# Fitting a minibinder to a ketosteroid isomerase-like protein

Let's begin with a phenylalanine on a loop of the target, beside a helical patch of nonpolar side chains edged with charges. That target is a ketosteroid isomerase-like protein from Roseobacteraceae, and our binder is a 63-residue minibinder. Every verdict on binding comes from a prediction, as does every structure; nothing is measured.

Here is the target: MKMDKKQIIKDWFQRVWIDMDLDAVDEYFEPDTEAEGLLPDFGIGPNDFKVFVPMCRALLESLEVHVDKVLEEGNWVSAITSMRAVNPTTGQPFAAHGQLFCRFKEDKIVEAYNAFDYLSFFTQLGYLPPQSLELGLTGQKIA

And here is the starting binder: PQKFVFDLEELERSDDPRVRETFRGLQDLLQRAMNSIPDEGFEEYREYAIAFVRKILRAVARQ

Co-folded model of the target and the binder:
């Protein structure tokens, strides 16, 4: 009996991103699958996630991830996610949103696409100038 | 937690300042991340981290 694909996506965030059960990554992806849209020039495979997840967590004091909306059509799942974290430098809480779109074969992901709001994320962490989005929207170059 | 050190001298000495700066940032961030890795899993994680760093830096060098 196949698992609910929507639940698989929720479990992925909880087990891997929250619990840092990095061995669980291999349960979610076919070995050759690379998730696109998380880094600008290449896809993120299962072994890459085992590094990428703790690296991202090391930027944050805490992390919550919520799957706010999820839709399933055939073998495809689309989701809107939100994360909440604390900036370790300022102690201030912040939030950012992401989207994912992935295709399953059986219970494993074979194709994945991400759009995460890195502009907001890095601005709130203090790695980009304040109001970087607003400046870009006026056609001004940032820093 | 074990100290994480890259043995990637060619990347440290790259003529491209973007590659050098990215390498230093990645090494520092990965050392912080390694604090959460148990000693038992350290060497496996280190191998994955080296491969990931190479993948990132190849992308930086192409630009």
């Amino acid at each position: 009996m196949k698992m609910d694909k929507k639940q698989i996506i929720k479990d992925w965030f909880q087990r891997v991103w929250i619990d840092m059960d990095l061995d669980a990554v291999d349960e979610y992806f076919e070995p050759d699958t690379e998730a696109e849209g998380l880094l600008p020039d290449f896809g993120i495979g299962p072994n890459d996630f085992k590094v990428f997840v703790p690296m991202c967590r090391a930027l944050l004091e805490s992390l919550e991830v919520h799957v706010d909306k999820v839709l399933e059509e055939g073998n495809w799942v689309s989701a809107i996610t939100s994360m909440r974290a604390v900036n370790p430098t300022t102690g201030q809480p912040f939030a950012a949103h992401g989207q994912l779109f992935c295709r399953f074969k059986e219970d494993k992901i074979v194709e994945a696409y991400n759009a995460f709001d890195y502009l907001s994320f890095f601005t709130q962490l203090g790695y980009l100038p304040p109001q970087s989005l607003e400046l870009g929207l006026t056609g001004q170059k940032i820093a | 937690p074990q100290k994480f050190v890259f043995d990637l001298e060619e990347l440290e000495r790259s003529d491209d300042p973007r590659v050098r700066e990215t390498f230093r940032g990645l090494q520092d961030l990965l050392q912080r991340a390694m604090n959460s890795i148990p000693d038992e899993g350290f060497e496996e994680y280190r191998e994955y981290a080296i491969a990931f760093v190479r993948k990132i830096l190849r992308a930086v060098a192409r630009q």

The binder's third helix lies against that phenylalanine, target Phe42, and nearby Asp48 and Val51. Its second helix covers target Pro54 and Met55.

## Gly41→Lys

With Gly41→Lys in place, the binder is predicted to bind the target more readily. The glycine, in helix 3, has no lasting partner, whereas lysine forms a salt bridge with target Asp23. That pairing may help, as may replacing a poor helix former, even though binder Glu44 now sits near the same negative charge. This mutant becomes the current lead.

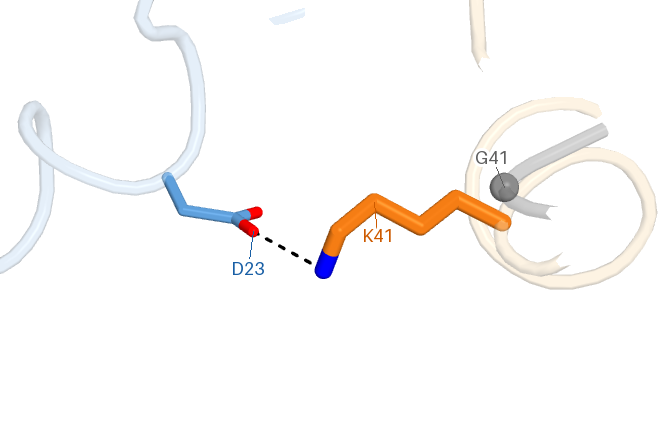
Gly41→Lys beside target Asp23, with the old residue gray, the new one orange and the target's blue. Here and below, any dashes link polar atoms that lie close in one sampled model; some don't hold up in repeat predictions, and the text doesn't count them.

## Arg32→Leu/Ile37→Tyr/Lys41→Tyr

Here's my read on Arg32→Leu/Ile37→Tyr/Lys41→Tyr: probably no real difference in predicted affinity. Leu32 rests on target Ala58, replacing a backbone hydrogen bond, and Tyr37 reaches from a loop to target Leu22, Pro54 and the Lys50 backbone. Tyr41 gives up the salt bridge to target Asp23. Gains and losses may cancel, and we keep the current lead.

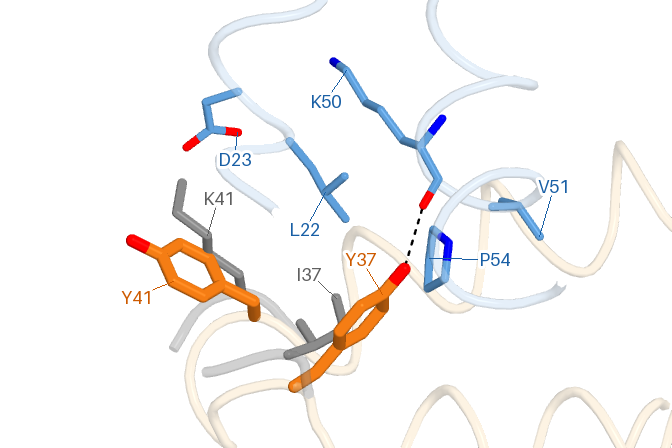
Ile37→Tyr/Lys41→Tyr with target Leu22, Asp23, Lys50 and Pro54.

## Lys55→Tyr

Under Lys55→Tyr, modelled binding is worse. This helix 3 lysine pairs with target Glu34 and Asp48. Tyrosine keeps touching target Phe42 and adds Leu39 and Pro40, but it is neutral. I infer that the extra packing cannot replace a positive charge beside these acids, so lysine stays.

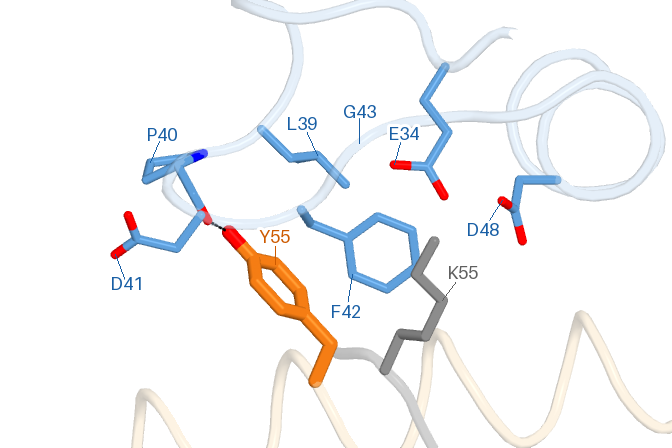
Lys55→Tyr among target Glu34, Pro40, Phe42 and Asp48.

## Phe52→Leu

All told, the Phe52→Leu mutant is expected to bind much like the current lead. The binder's ring, on helix 3, nestles among target Leu39, Ile44, Asp48, Val51, Met55 and the target's own Phe52. Leucine retains only target Asp48, Val51 and Phe52, which apparently suffices. We don't carry it forward.

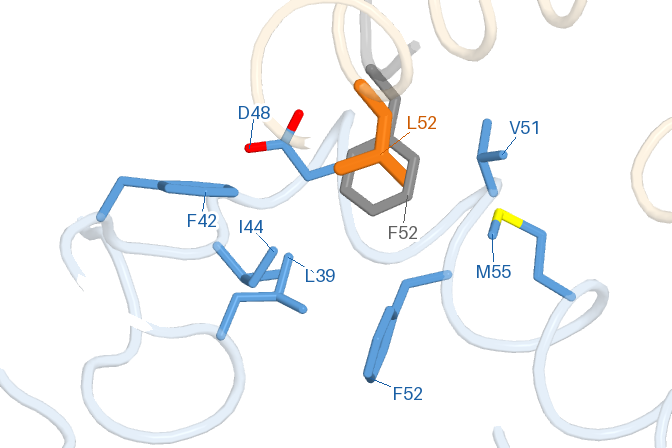
Phe52→Leu facing target Leu39, Val51, Phe52 and Met55.

## Leu26→Tyr

With the current lead as the baseline, Leu26→Tyr keeps computed affinity about level. Leucine, on helix 2, only grazes target Met55, while tyrosine settles against it. The closer contact brings no evident benefit, and leucine remains.

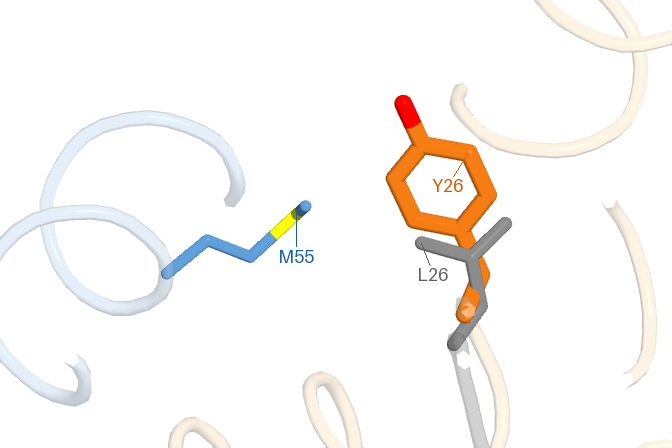
Leu26→Tyr next to target Met55.

## Ala33→Leu

In mutant Ala33→Leu, predicted binding is diminished. Alanine tucks helix 2 against target Pro54 and Met55. Leucine touches Val51 and Pro54 instead, while binder Leu29 loses target Leu59 and binder Ala49 loses target Val51. The larger side chain probably crowds a close fit, so we keep alanine.

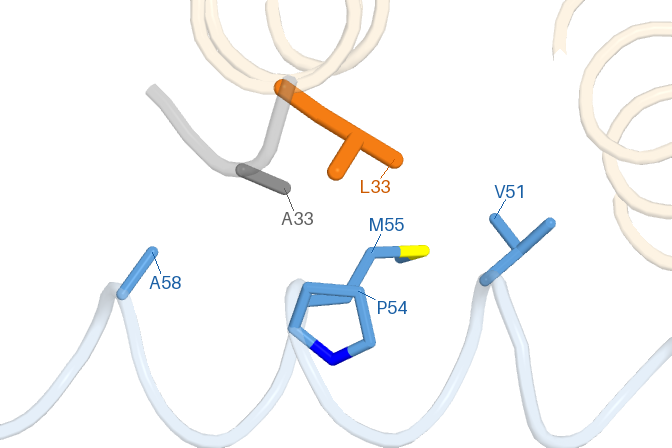
Ala33→Leu opposite target Val51, Pro54 and Met55.

## Ala59→Val

Carrying Ala59→Val, the binder is predicted to bind about as before. Valine keeps alanine's contact with target Phe42 and adds Asp41. This end of helix 3 seems to have spare room but no reward for filling it, and the current lead stands.

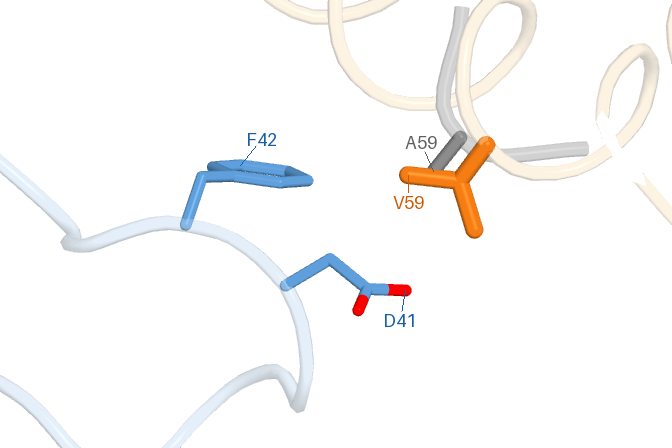
Ala59→Val alongside target Asp41 and Phe42.

## Tyr45→Asp

My read on Tyr45→Asp is a large loss in predicted affinity. The helix 3 tyrosine lies against target Leu22 and Lys50 and hydrogen-bonds to Asp23. Aspartate holds none of these contacts. It likely suffers both from losing the ring and from bringing negative charge toward target Asp23. We leave it behind.

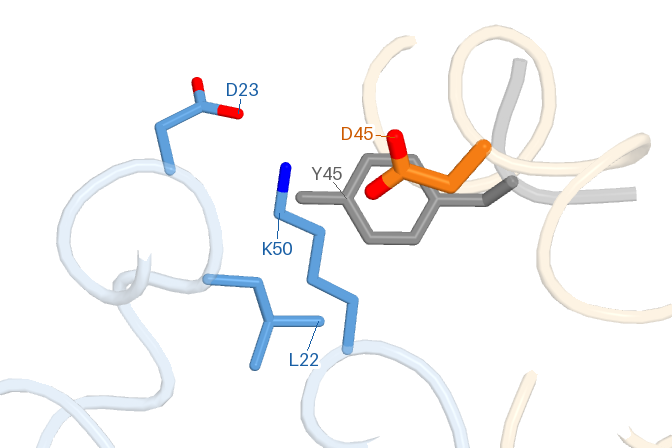
Tyr45→Asp with target Leu22, Asp23 and Lys50.

## Phe52→Arg

Under Phe52→Arg, computed binding is far worse. The mutant cannot be placed reliably on the target, so I have no new contacts to describe. Presumably the largely nonpolar hollow that holds the ring cannot accommodate a buried charge. Phenylalanine stays.

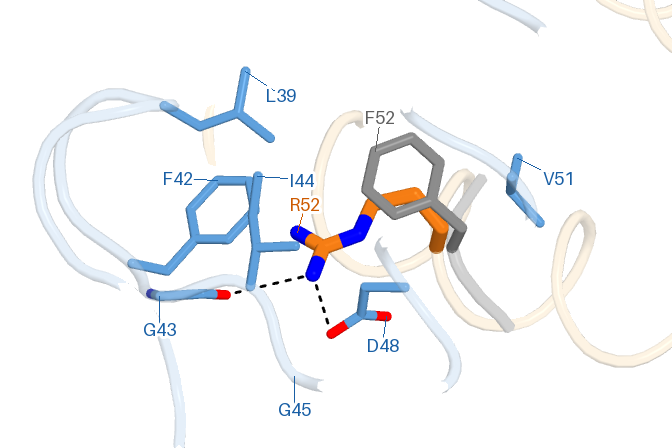
Phe52→Arg with target Leu39, Phe42, Ile44 and Val51.

## Leu29→Tyr

On balance, the Leu29→Tyr mutant is modelled to bind about as strongly as the current lead. On helix 2, tyrosine keeps leucine's contacts with target Met55 and Leu59, adding Ala58 and a hydrogen bond to the Met55 backbone. Meanwhile binder Lys55 lets go of target Glu34 and Gly43. It may be an even trade, and we don't adopt it.

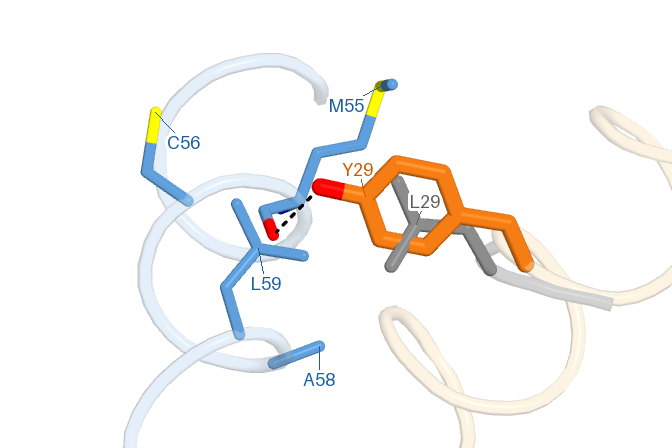
Leu29→Tyr against target Met55, Ala58 and Leu59.

## Arg32→Lys/Tyr48→Asn/Phe52→Arg

Relative to the current lead, Arg32→Lys/Tyr48→Asn/Phe52→Arg sharply lowers predicted affinity. Beforehand, binder Arg32 hydrogen-bonds to target Ala58, binder Tyr48 leans on target Asn47 and Lys50, and binder Phe52 fills the hollow. Afterward there is no trustworthy arrangement to inspect. Phe52→Arg does similar damage alone and could explain this, leaving the other mutations unjudged. None is kept.

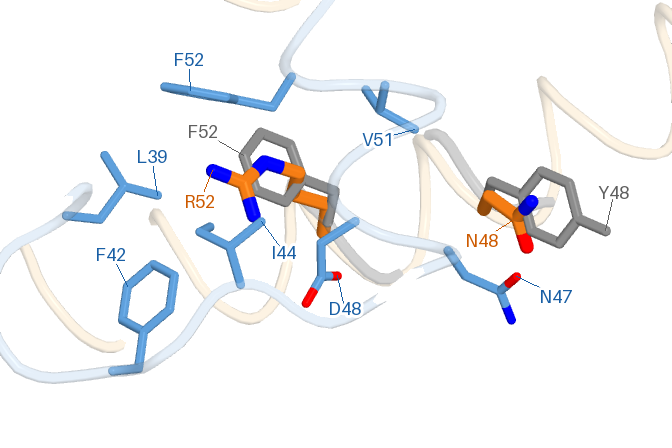
Tyr48→Asn/Phe52→Arg laid onto the current lead's pose, near target Phe42, Asn47 and Val51.

## Ala33→Glu/Tyr48→Phe/Lys55→Arg

For mutant Ala33→Glu/Tyr48→Phe/Lys55→Arg, expected binding is greatly diminished. Binder Phe48 preserves the tyrosine's packing, and Arg55 preserves the lysine's salt bridges. Glu33 still touches target Pro54 but trades Met55 for Ala58. I suspect the glutamate, a charge in a snug nonpolar spot, though this mutant doesn't isolate it. We set the combination aside.

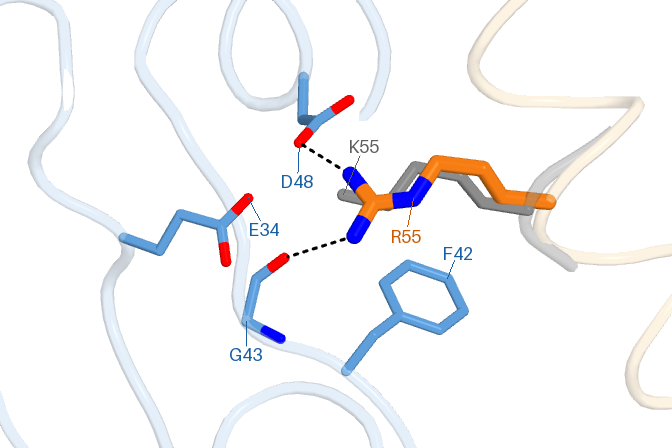
Lys55→Arg among target Glu34, Phe42, Gly43 and Asp48.

## Arg32→Met

Given Arg32→Met, the binder is expected to hold the target much as before. On helix 2, a hydrogen bond to the backbone of target Ala58 gives way to packing against that residue. Either seems to serve, and arginine remains.

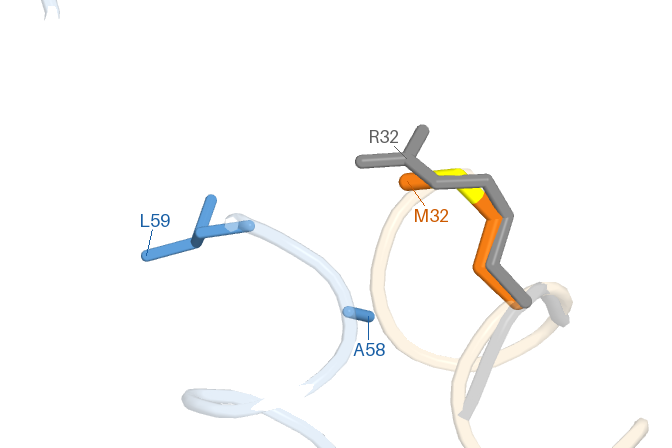
Arg32→Met near target Ala58 and Leu59.

## Phe52→Val

I read Phe52→Val as a probable loss in computed affinity. Of the ring's partners, valine reaches only target Asp48 and Val51, and a new salt bridge from binder Arg62 to target Asp41 doesn't rescue it. Unlike leucine, valine misses target Phe52, which suggests it is too short. The current lead stands.

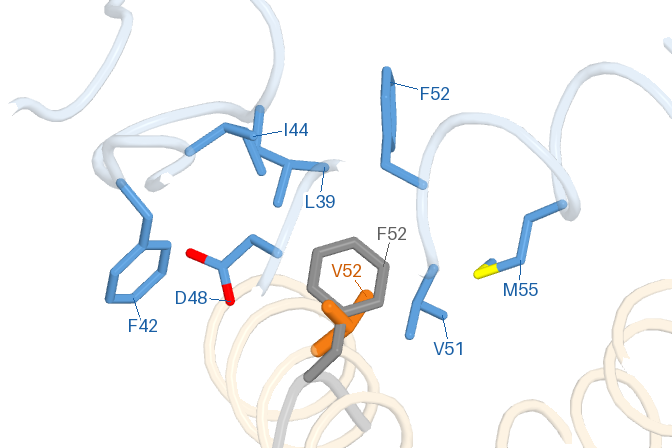
Phe52→Val facing target Asp48, Val51, Phe52 and Met55.

## Leu11→Phe/Asp16→Asn/Leu30→Ala

Under Leu11→Phe/Asp16→Asn/Leu30→Ala, predicted binding is better. Binder positions 11, in helix 1, and 16, in a loop, make no sustained target contact before or after. On helix 2, Ala30 merely brushes target Met55, where leucine sat against it, and binder Lys55 loses target Glu34 and Gly43. The contacts don't explain the gain, and no single mutation can take credit. This mutant becomes the current lead.

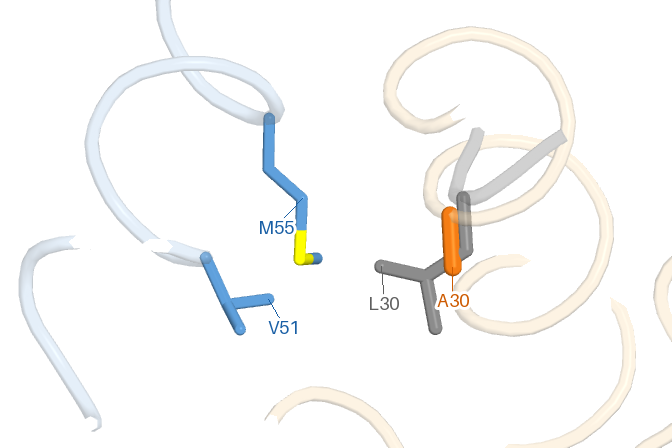
Leu30→Ala beside target Val51 and Met55.

## Tyr45→Phe

All told, the Tyr45→Phe mutant is predicted to bind little differently. Without its hydroxyl, the ring loses the hydrogen bond to target Asp23 and shifts from Leu22 and Lys50 to Val51 and Pro54. Set beside the aspartate result, this suggests that the ring matters more than the hydroxyl. We retain tyrosine.

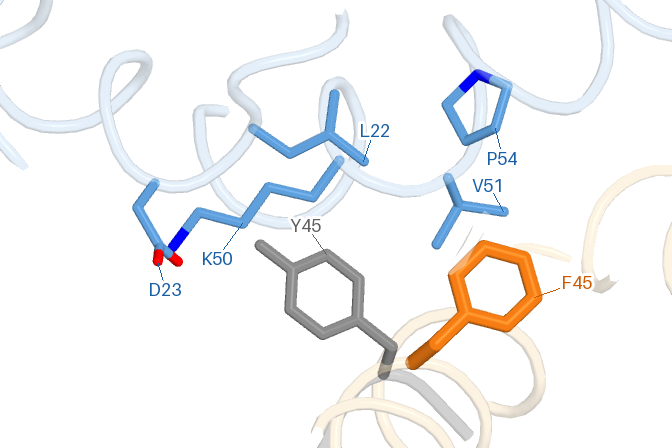
Tyr45→Phe among target Leu22, Asp23, Lys50, Val51 and Pro54.

## Phe6→Leu

Taking the current lead as the baseline, Phe6→Leu raises modelled affinity. Neither side chain at this binder loop position stays in touch with the target, so the contacts offer no explanation. We carry the mutation forward.

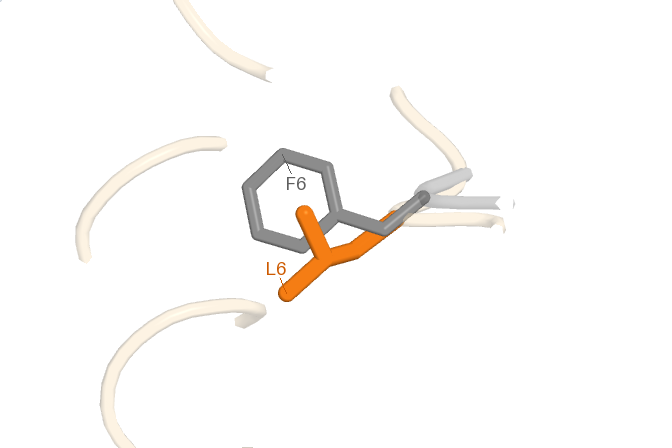
Phe6→Leu, with no target residue close enough to draw.

## Phe6→Leu/Leu11→Phe/Asp16→Asn/Leu30→Ala/Gly41→Lys

Together, the retained mutations give the best design overall, predicted to bind far better than the start, with a confidently modelled interface.

Here is its sequence: PQKFVLDLEEFERSDNPRVRETFRGLQDLAQRAMNSIPDEKFEEYREYAIAFVRKILRAVARQ

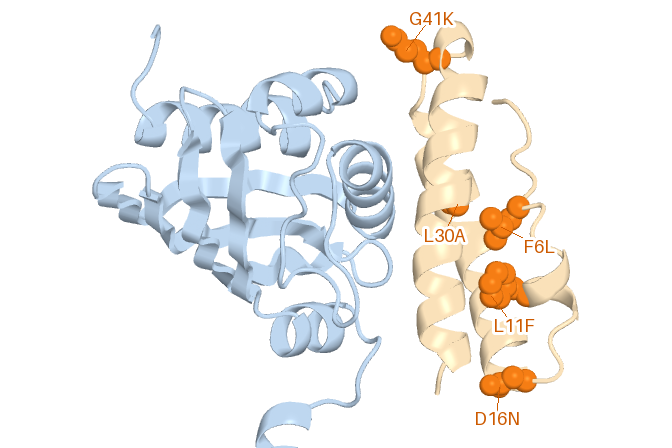
The whole final complex, target pale blue and binder pale orange, with side chains that differ from the start as orange spheres.

So what does this target want? The predictions favor a sizeable nonpolar side chain at binder position 52, phenylalanine or leucine, reaching target Val51 and Phe52. They favor an aromatic ring at binder position 45 and a small residue, alanine, at 33, against target Pro54 and Met55.

Around that core, they favor positive charge facing the target's acids: binder Lys55 with target Asp48 and, less certainly, binder Lys41 with target Asp23. The bridge to target Glu34 appears dispensable. Binder positions 26, 29, 32 and 59 accept the single replacements we tried, and positions away from the interface, such as 6, can matter too.

What the predictions tell us to avoid in the binder is arginine or a short side chain at 52, aspartate at 45, extra bulk at 33, and a neutral ring in place of the charge at 55.